# Mutating a nanobody against an FeS cluster biogenesis protein

The surface this nanobody covers has two parts: one face of a helix, and a neighbouring patch of loops and short strands. It belongs to an FeS cluster biogenesis domain-containing protein from Bacillaceae.

Target sequence: MRLSITDKAMEKIYEINQNHENYVMLTYDTKKMGCAVNGLPTFRLTNAENSNLIKIDNQQFPTFINEMQAVFFAEEMKLDFINSMFRLSSPEGILNPFIPVNSVLEND

Starting nanobody: QVQLVESGGGLVRTGGSLRLSCAASGSISSNNLMKWYRQAPGLQREWIATIQADGRVLYASSVEGRFTGSRENEETVYLYLNNLEPEDTAVYYCEVLDFDSVKGYWGQGTQVTVSS

In silico complex, binder last:
Amino acid sequence: MRLSITDKAMEKIYEINQNHENYVMLTYDTKKMGCAVNGLPTFRLTNAENSNLIKIDNQQFPTFINEMQAVFFAEEMKLDFINSMFRLSSPEGILNPFIPVNSVLEND
Amino acid sequence: QVQLVESGGGLVRTGGSLRLSCAASGSISSNNLMKWYRQAPGLQREWIATIQADGRVLYASSVEGRFTGSRENEETVYLYLNNLEPEDTAVYYCEVLDFDSVKGYWGQGTQVTVSS
């Protein structure tokens, strides 16, 4: 699996990463759904250790995914920052068109 | 283990320039990110620039056009501070993030003081 992070997305990640998290974790997030819909592919900045992580090929920032969630993602992916929101896409289509900045931070 | 040493800080007048250096010692992957931060008294540590393994540099909007980062090699980067203002007064820190180990290492910081 591979993730390409654009310069605009990387700059925004560095700006918001106040807790100095060391990696991007791709995750299928169901916690923030206010209704009984399926989750969405997204990402978080984190330092959390987990033995079930798979390393994603990336030259811009260390990137991981939980092995059990990899099925919700694509083999090739792009993370961009457009109109003040992150966007996660693949060659086959958009995985998540609107990821708010505050949604990727670890606020406990 | 990896140790980082920042140097080049000092006292300079408004409009002046400084060159900061960050050197890593020990065993570090050639695939690393070297990042510059600063911290003014009473404020949170602020990201300034990231120098990627291939030498590309990303800047915070607050310093773009005034500060220039460069990479000499896998272990050493510079930050050129130009047109300094009193608001740039801070301790400047370097961090390296090793892609292979996913470990970050911090330096001790170097003080930059800009007098009016």
């Amino acid at each position: 699996m591979r993730l390409s992070i654009t310069d605009k997305a990387m700059e925004k990640i560095y700006e918001i990463n106040q807790n100095h998290e060391n990696y991007v974790m791709l995750t299928y997030d169901t916690k923030k759904m206010g209704c009984a819909v399926n989750g969405l592919p997204t990402f978080r900045l984190t330092n959390a250790e987990n033995s079930n992580l798979i390393k994603i090929d990336n030259q811009q920032f260390p990137t991981f995914i939980n092995e059990m969630q990899a099925v919700f993602f694509a083999e090739e992916m792009k993370l961009d920052f457009i109109n003040s929101m992150f966007r996660l896409s693949s060659p086959e289509g958009i995985l998540n068109p609107f990821i708010p900045v505050n949604s990727v931070l670890e606020n406990d | 283990q990896v140790q980082l040493v920042e140097s080049g800080g000092g006292l300079v007048r408004t409009g002046g320039s400084l060159r900061l250096s960050c050197a890593a010692s020990g065993s570090i992957s050639s695939n690393n990110l070297m990042k510059w931060y600063r911290q003014a008294p009473g404020l949170q540590r602020e990201w300034i620039a990231t120098i990627q393994a291939d030498g590309r540099v990303l800047y915070a909007s607050s310093v773009e056009g005034r500060f220039t980062g460069s990479r000499e090699n896998e272990e050493t980067v510079y930050l050129y501070l130009n047109n300094l203002e009193p608001e740039d007064t801070a301790v400047y820190y370097c961090e390296v993030l090793d892609f292979d180990s996913v470990k970050g290492y911090w330096g001790q910081g170097t003080q930059v003081t800009v007098s009016s």

The structures and binding effects described here are all computed, and none is measured. Numbering runs sequentially along each chain and follows no antibody scheme. Each step is compared with the parent, the best design so far.

## Step 1: Lys35→Phe

The binder's Lys35, in CDR1, rests against Tyr14 on the target helix. Under this mutation, the predicted interface becomes stronger, and the variant becomes the parent.

Phe35 keeps that contact. Elsewhere, binder Gln52 gains a hydrogen bond to Tyr14, Arg45 gains a backbone hydrogen bond to target Gln18, and Glu95 meets target His20. Removing a charge from beside Tyr14 may be what helps.

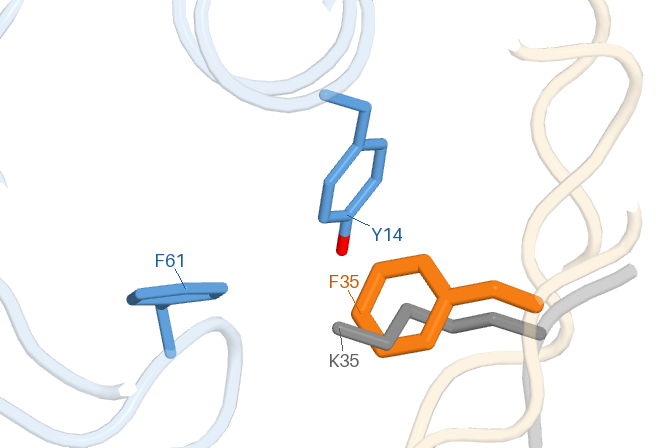
Lys35→Phe with target Tyr14 and Phe61; close-ups show the old side chain in gray, the new in orange and target residues in blue. Each close-up shows one of several predicted models, with close polar atoms joined by dashes; a bond that most other predictions lack is treated as absent in the text.

## Step 2: Gln52→Met and Val102→Pro

Gln52 in CDR2 hydrogen-bonds to target Tyr14. Val102 in CDR3 contacts target Asn22, Tyr23 and Phe64, with a backbone hydrogen bond to Asn22. If you make both mutations, predicted binding falls sharply.

No reliable complex emerges. Proline lacks a backbone NH and methionine lacks glutamine's amide, so either could be responsible.

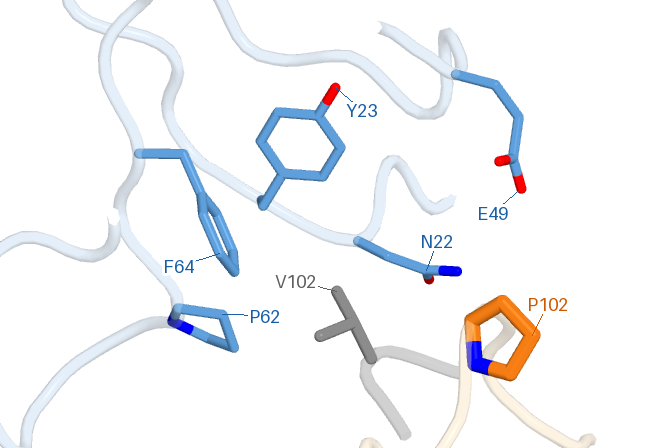
Val102→Pro laid onto the parent's pose, with target Asn22, Tyr23, Glu49, Pro62 and Phe64.

## Step 3: Ala53→Pro

Ala53 in CDR2 has no consistent contact with the target. The calculations indicate that proline is roughly neutral toward complex formation, so the parent stays.

Pro53 grazes target Gln59. The Gln52–Tyr14 hydrogen bond disappears, which suggests it is dispensable.

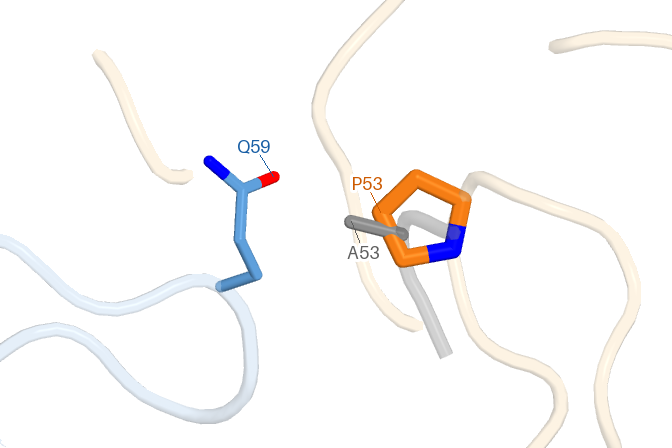
Ala53→Pro with target Gln59.

## Step 4: Leu58→Asp

Leu58 in CDR2 lies along the target helix, against Asp7, Glu11 and Tyr14. Introducing aspartate greatly lowers predicted binding.

The binder's placement becomes uncertain. The mutation probably costs hydrophobic packing, and it also puts a negative charge near two acidic residues.

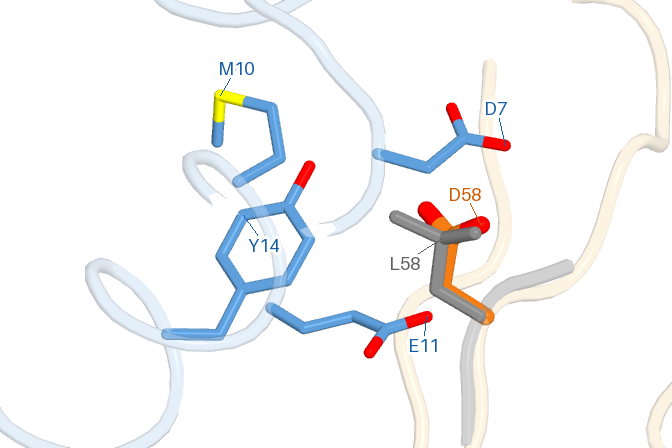
Leu58→Asp laid onto the parent's pose, with target Asp7, Met10, Glu11 and Tyr14.

## Step 5: Thr50→Tyr

Thr50, also in CDR2, sits against target Tyr14. With tyrosine here, the modelled interface becomes much weaker.

There is no trustworthy structure to inspect, but a large ring probably overcrowds a space that suits threonine.

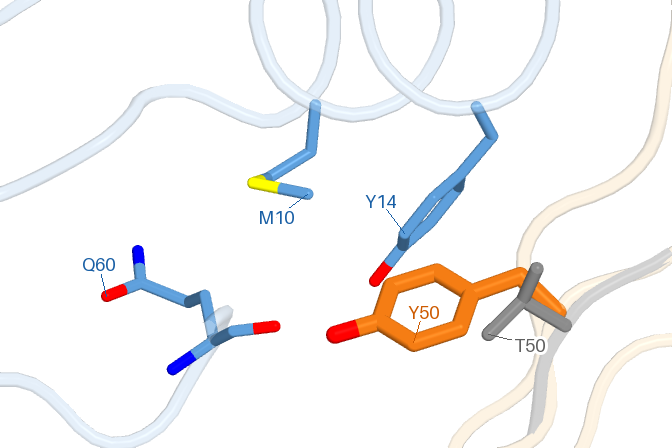
Thr50→Tyr laid onto the parent's pose, with target Met10, Tyr14 and Gln60.

## Step 6: Leu33→Tyr and Ala53→Lys

Leu33 in CDR1 touches target Phe61, while Ala53 has no regular partner. Make these two mutations and expected binding drops steeply.

The complex is no longer well defined. Both replacements are larger and might crowd the target's Gln59–Pro62 loop, though their effects cannot be separated.

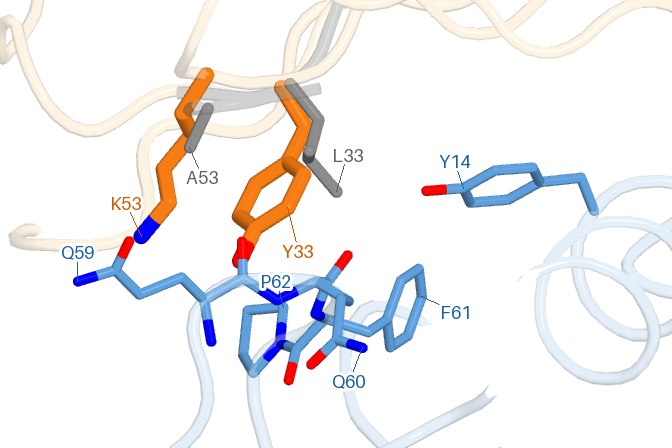
Leu33→Tyr and Ala53→Lys laid onto the parent's pose, with target Tyr14, Gln59, Gln60, Phe61 and Pro62.

## Step 7: Leu58→Gly

The parent's Leu58 covers target Asp7, Glu11 and Tyr14. In the calculations, glycine strongly disfavors complex formation.

No dependable binding mode remains. Since glycine adds no charge, losing leucine's packing looks sufficient to do the damage, perhaps aided by a looser backbone.

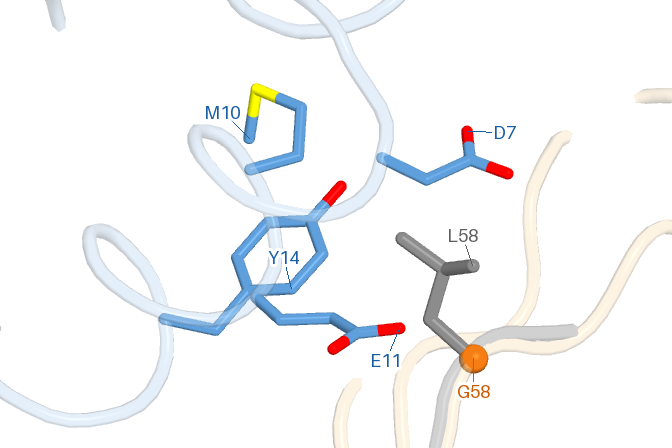
Leu58→Gly laid onto the parent's pose, with target Asp7, Met10, Glu11 and Tyr14.

## Step 8: Glu95→Leu

Glu95 in CDR3 touches target His20 and hydrogen-bonds to it. Introducing leucine lowers predicted binding.

Leu95 only brushes His20, and binder Val102 loses both its packing and its backbone hydrogen bond with Asn22. A purely hydrocarbon side chain seems ill suited to this polar corner.

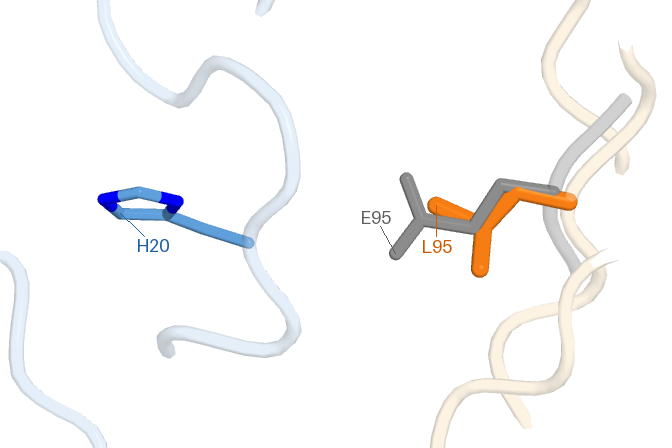
Glu95→Leu with target His20.

## Step 9: Phe35→Leu

The binder's Phe35 leans on target Tyr14. Under leucine, the predicted interface is neither stronger nor weaker, and the parent is kept.

Leu35 still reaches Tyr14, although Gln52 loses its hydrogen bond. Position 35 apparently does not need an aromatic ring.

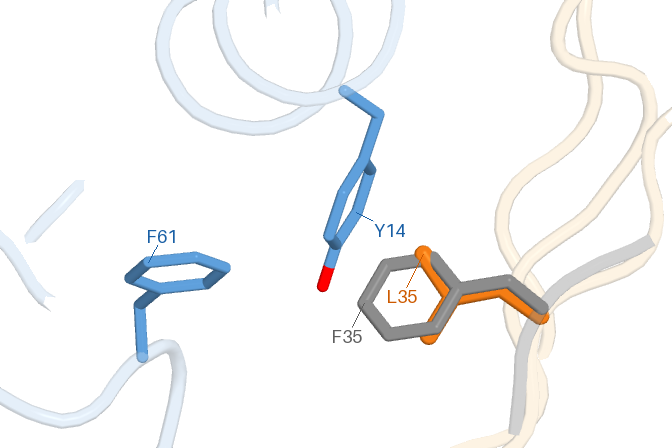
Phe35→Leu with target Tyr14 and Phe61.

## Step 10: Glu95→Tyr

In the parent, Glu95 hydrogen-bonds to target His20. If you swap in tyrosine, predicted binding stays about level, so glutamate remains.

Tyr95 hydrogen-bonds to target Asn22 instead, while binder Arg45 loses its bond to Gln18. Taken with the leucine result, this suggests that hydrogen bonding matters more here than charge.

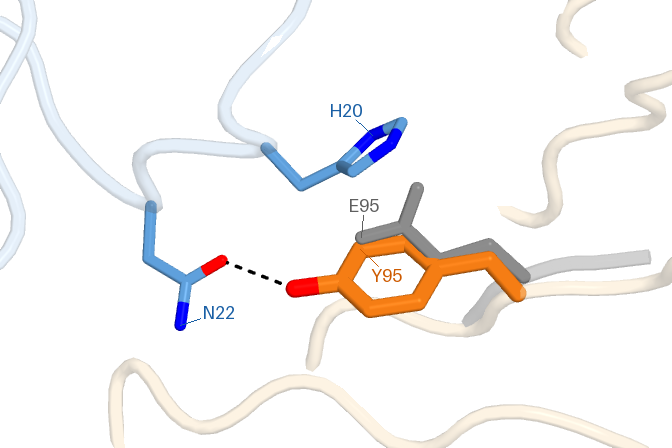
Glu95→Tyr with target His20 and Asn22.

## Step 11: Leu97→Gln

Leu97 in CDR3 nestles among target Asn22, Phe61 and Pro62. The calculations indicate that glutamine heavily disfavors the complex.

The binder's position becomes unreliable. A polar amide is probably a poor substitute for leucine against the nonpolar rings of Phe61 and Pro62.

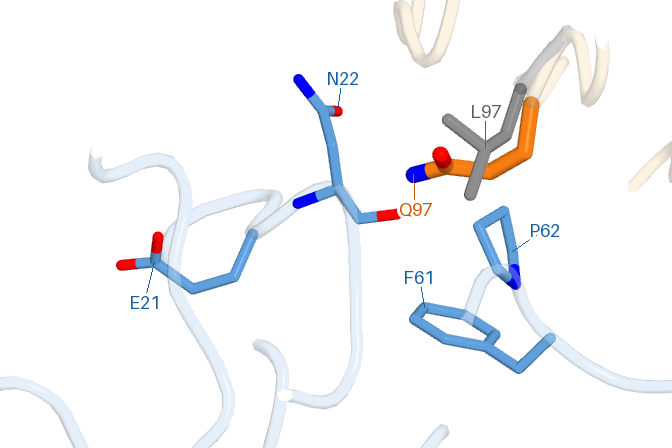
Leu97→Gln with target Glu21, Asn22, Phe61 and Pro62.

## Step 12: Gln52→Asn and Leu58→Arg

Gln52 hydrogen-bonds to target Tyr14, and Leu58 contacts Asp7, Glu11 and Tyr14. Introducing this pair is expected to lower binding drastically.

No convincing complex forms, even though arginine's charge complements the acidic helix. Lost leucine packing would fit the earlier results, but the shorter Asn52 may contribute.

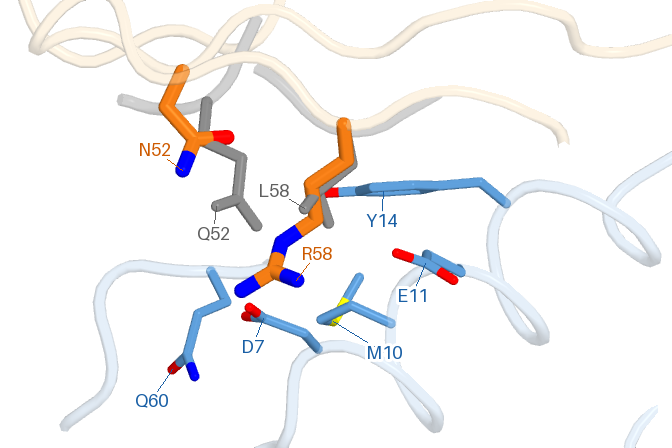
Leu58→Arg and Gln52→Asn laid onto the parent's pose, with target Asp7, Met10, Glu11, Tyr14 and Gln60.

## Step 13: Leu33→Ala and Arg56→Lys

Leu33 touches target Phe61, and Arg56 in CDR2 forms a salt bridge with target Asp7. Under these mutations, the predicted interface strengthens, and both carry forward.

Lys56 keeps the salt bridge, Ala33 has no lasting target contact, and Glu95 stops packing against His20. These contacts don't explain the gain, and neither mutation can be credited alone.

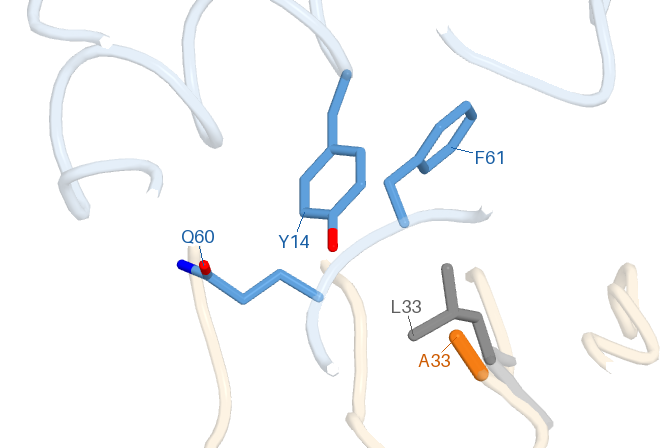
Leu33→Ala with target Tyr14, Gln60 and Phe61.

## Step 14: Leu97→Thr

The binder's Leu97 spans target Asn22, Phe61 and Pro62. If you put threonine here, predicted binding goes down.

Thr97 retains only Pro62. It is probably too short and polar to fill the site.

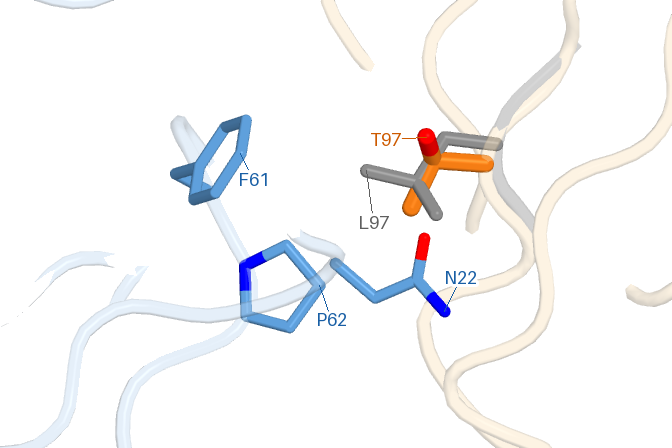
Leu97→Thr with target Asn22, Phe61 and Pro62.

## Step 15: Phe99→Gly

Phe99 in CDR3 lies across target Gln60, Phe61 and Pro62. By calculation, glycine makes complex formation far less favorable.

The binder has no clear placement. Removing the ring likely strips away a broad packing surface and may loosen CDR3.

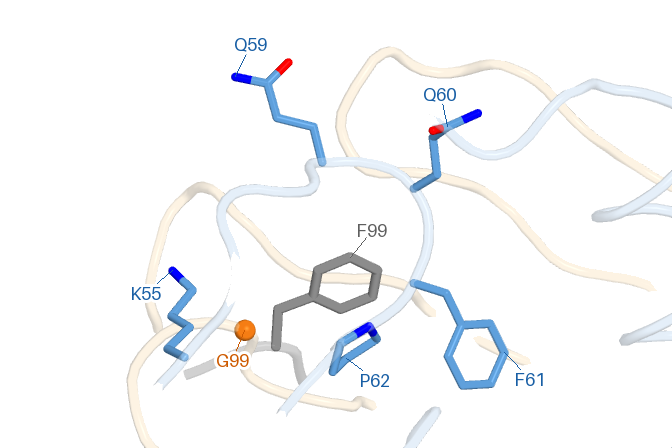
Phe99→Gly laid beside target Lys55, Gln59, Gln60, Phe61 and Pro62.

## Step 16: Phe35→Ser

Phe35 still rests on target Tyr14 in the parent. Introducing serine raises predicted binding, and the mutation is kept.

Ser35 makes only glancing contact with Tyr14. Binder Trp47 lets go of target Glu15, and the Gln52 hydrogen bond is lost, so the contacts offer no explanation. Perhaps this position prefers to be uncharged, and a small residue gives Tyr14 more room.

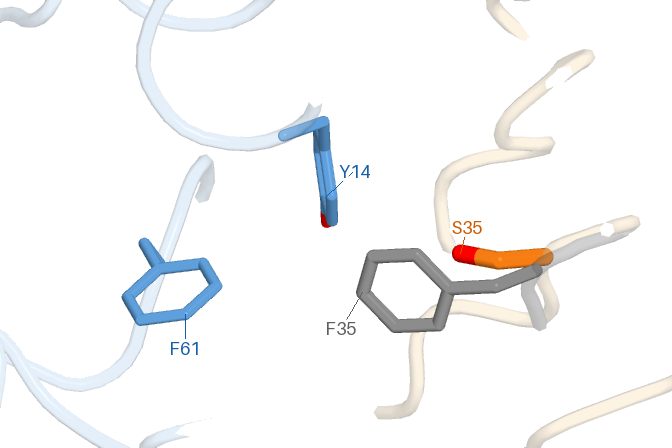
Phe35→Ser with target Tyr14 and Phe61.

## Step 17: Leu97→Phe

Leu97 again contacts target Asn22, Phe61 and Pro62. Under phenylalanine, the computed interface becomes much weaker.

Phe97 keeps Asn22 and Pro62 but misses Phe61. Binder Val102 loses its packing against Asn22 and Tyr23, although Trp47 regains Glu15. The larger ring probably displaces CDR3, suggesting that shape matters as well as hydrophobicity.

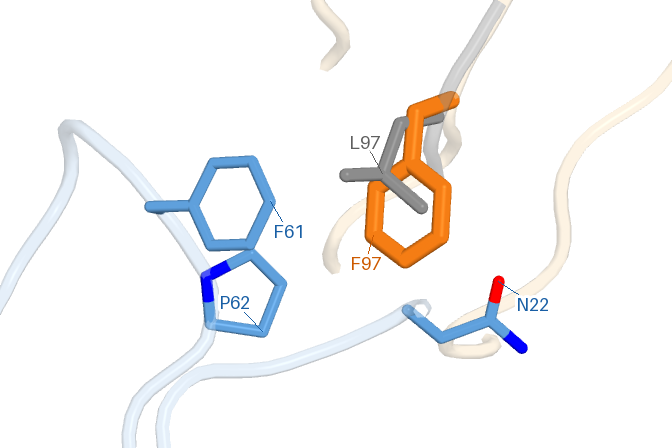
Leu97→Phe with target Asn22, Phe61 and Pro62.

## The resulting design

The best design comes from step 16 and differs from the start by Leu33→Ala, Lys35→Ser and Arg56→Lys. Its predicted binding is far better than the start's, and its interface is modelled with confidence.

Final nanobody: QVQLVESGGGLVRTGGSLRLSCAASGSISSNNAMSWYRQAPGLQREWIATIQADGKVLYASSVEGRFTGSRENEETVYLYLNNLEPEDTAVYYCEVLDFDSVKGYWGQGTQVTVSS

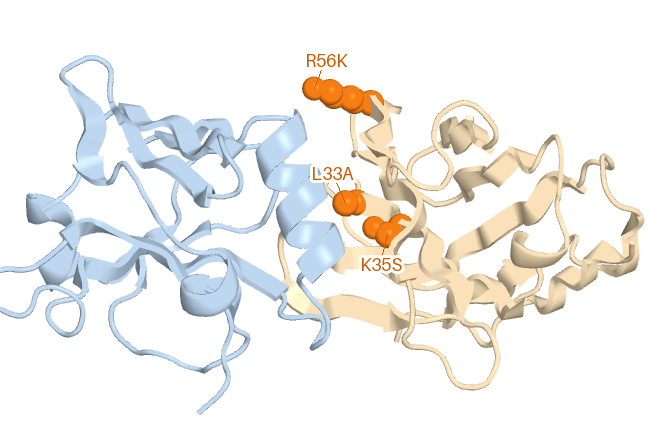
The final complex, with the target in pale blue, the binder in pale orange and side chains that differ from the start as orange spheres.

## What this target wants

On the helix, the predictions favor leucine at binder position 58, covering target Asp7, Met10, Glu11 and Tyr14, and a compact threonine at 50. Binder Trp47 adds packing and Lys56 pairs with Asp7, though neither contact was removed to test its worth. Position 35 does best with a small, uncharged serine, and Ala33 is favored in combination with Lys56.

On the loop patch, the predictions favor a mid-sized hydrophobic leucine at 97 and the ring of Phe99, both against target Phe61 and Pro62. Position 95 appears to need a side chain that can hydrogen-bond. Binder Val102 contacts Asn22, Tyr23 and Phe64, while framework Tyr37 and Trp106 meet His20.

The models argue against charge or glycine at 58, a bulky ring at 50, polar or larger residues at 97, glycine at 99 and leucine at 95. Proline at 102 and larger residues at 33 and 53 are suspect, but were tried only in pairs. More contacts are not always better, since the last two predicted gains both come with contacts lost.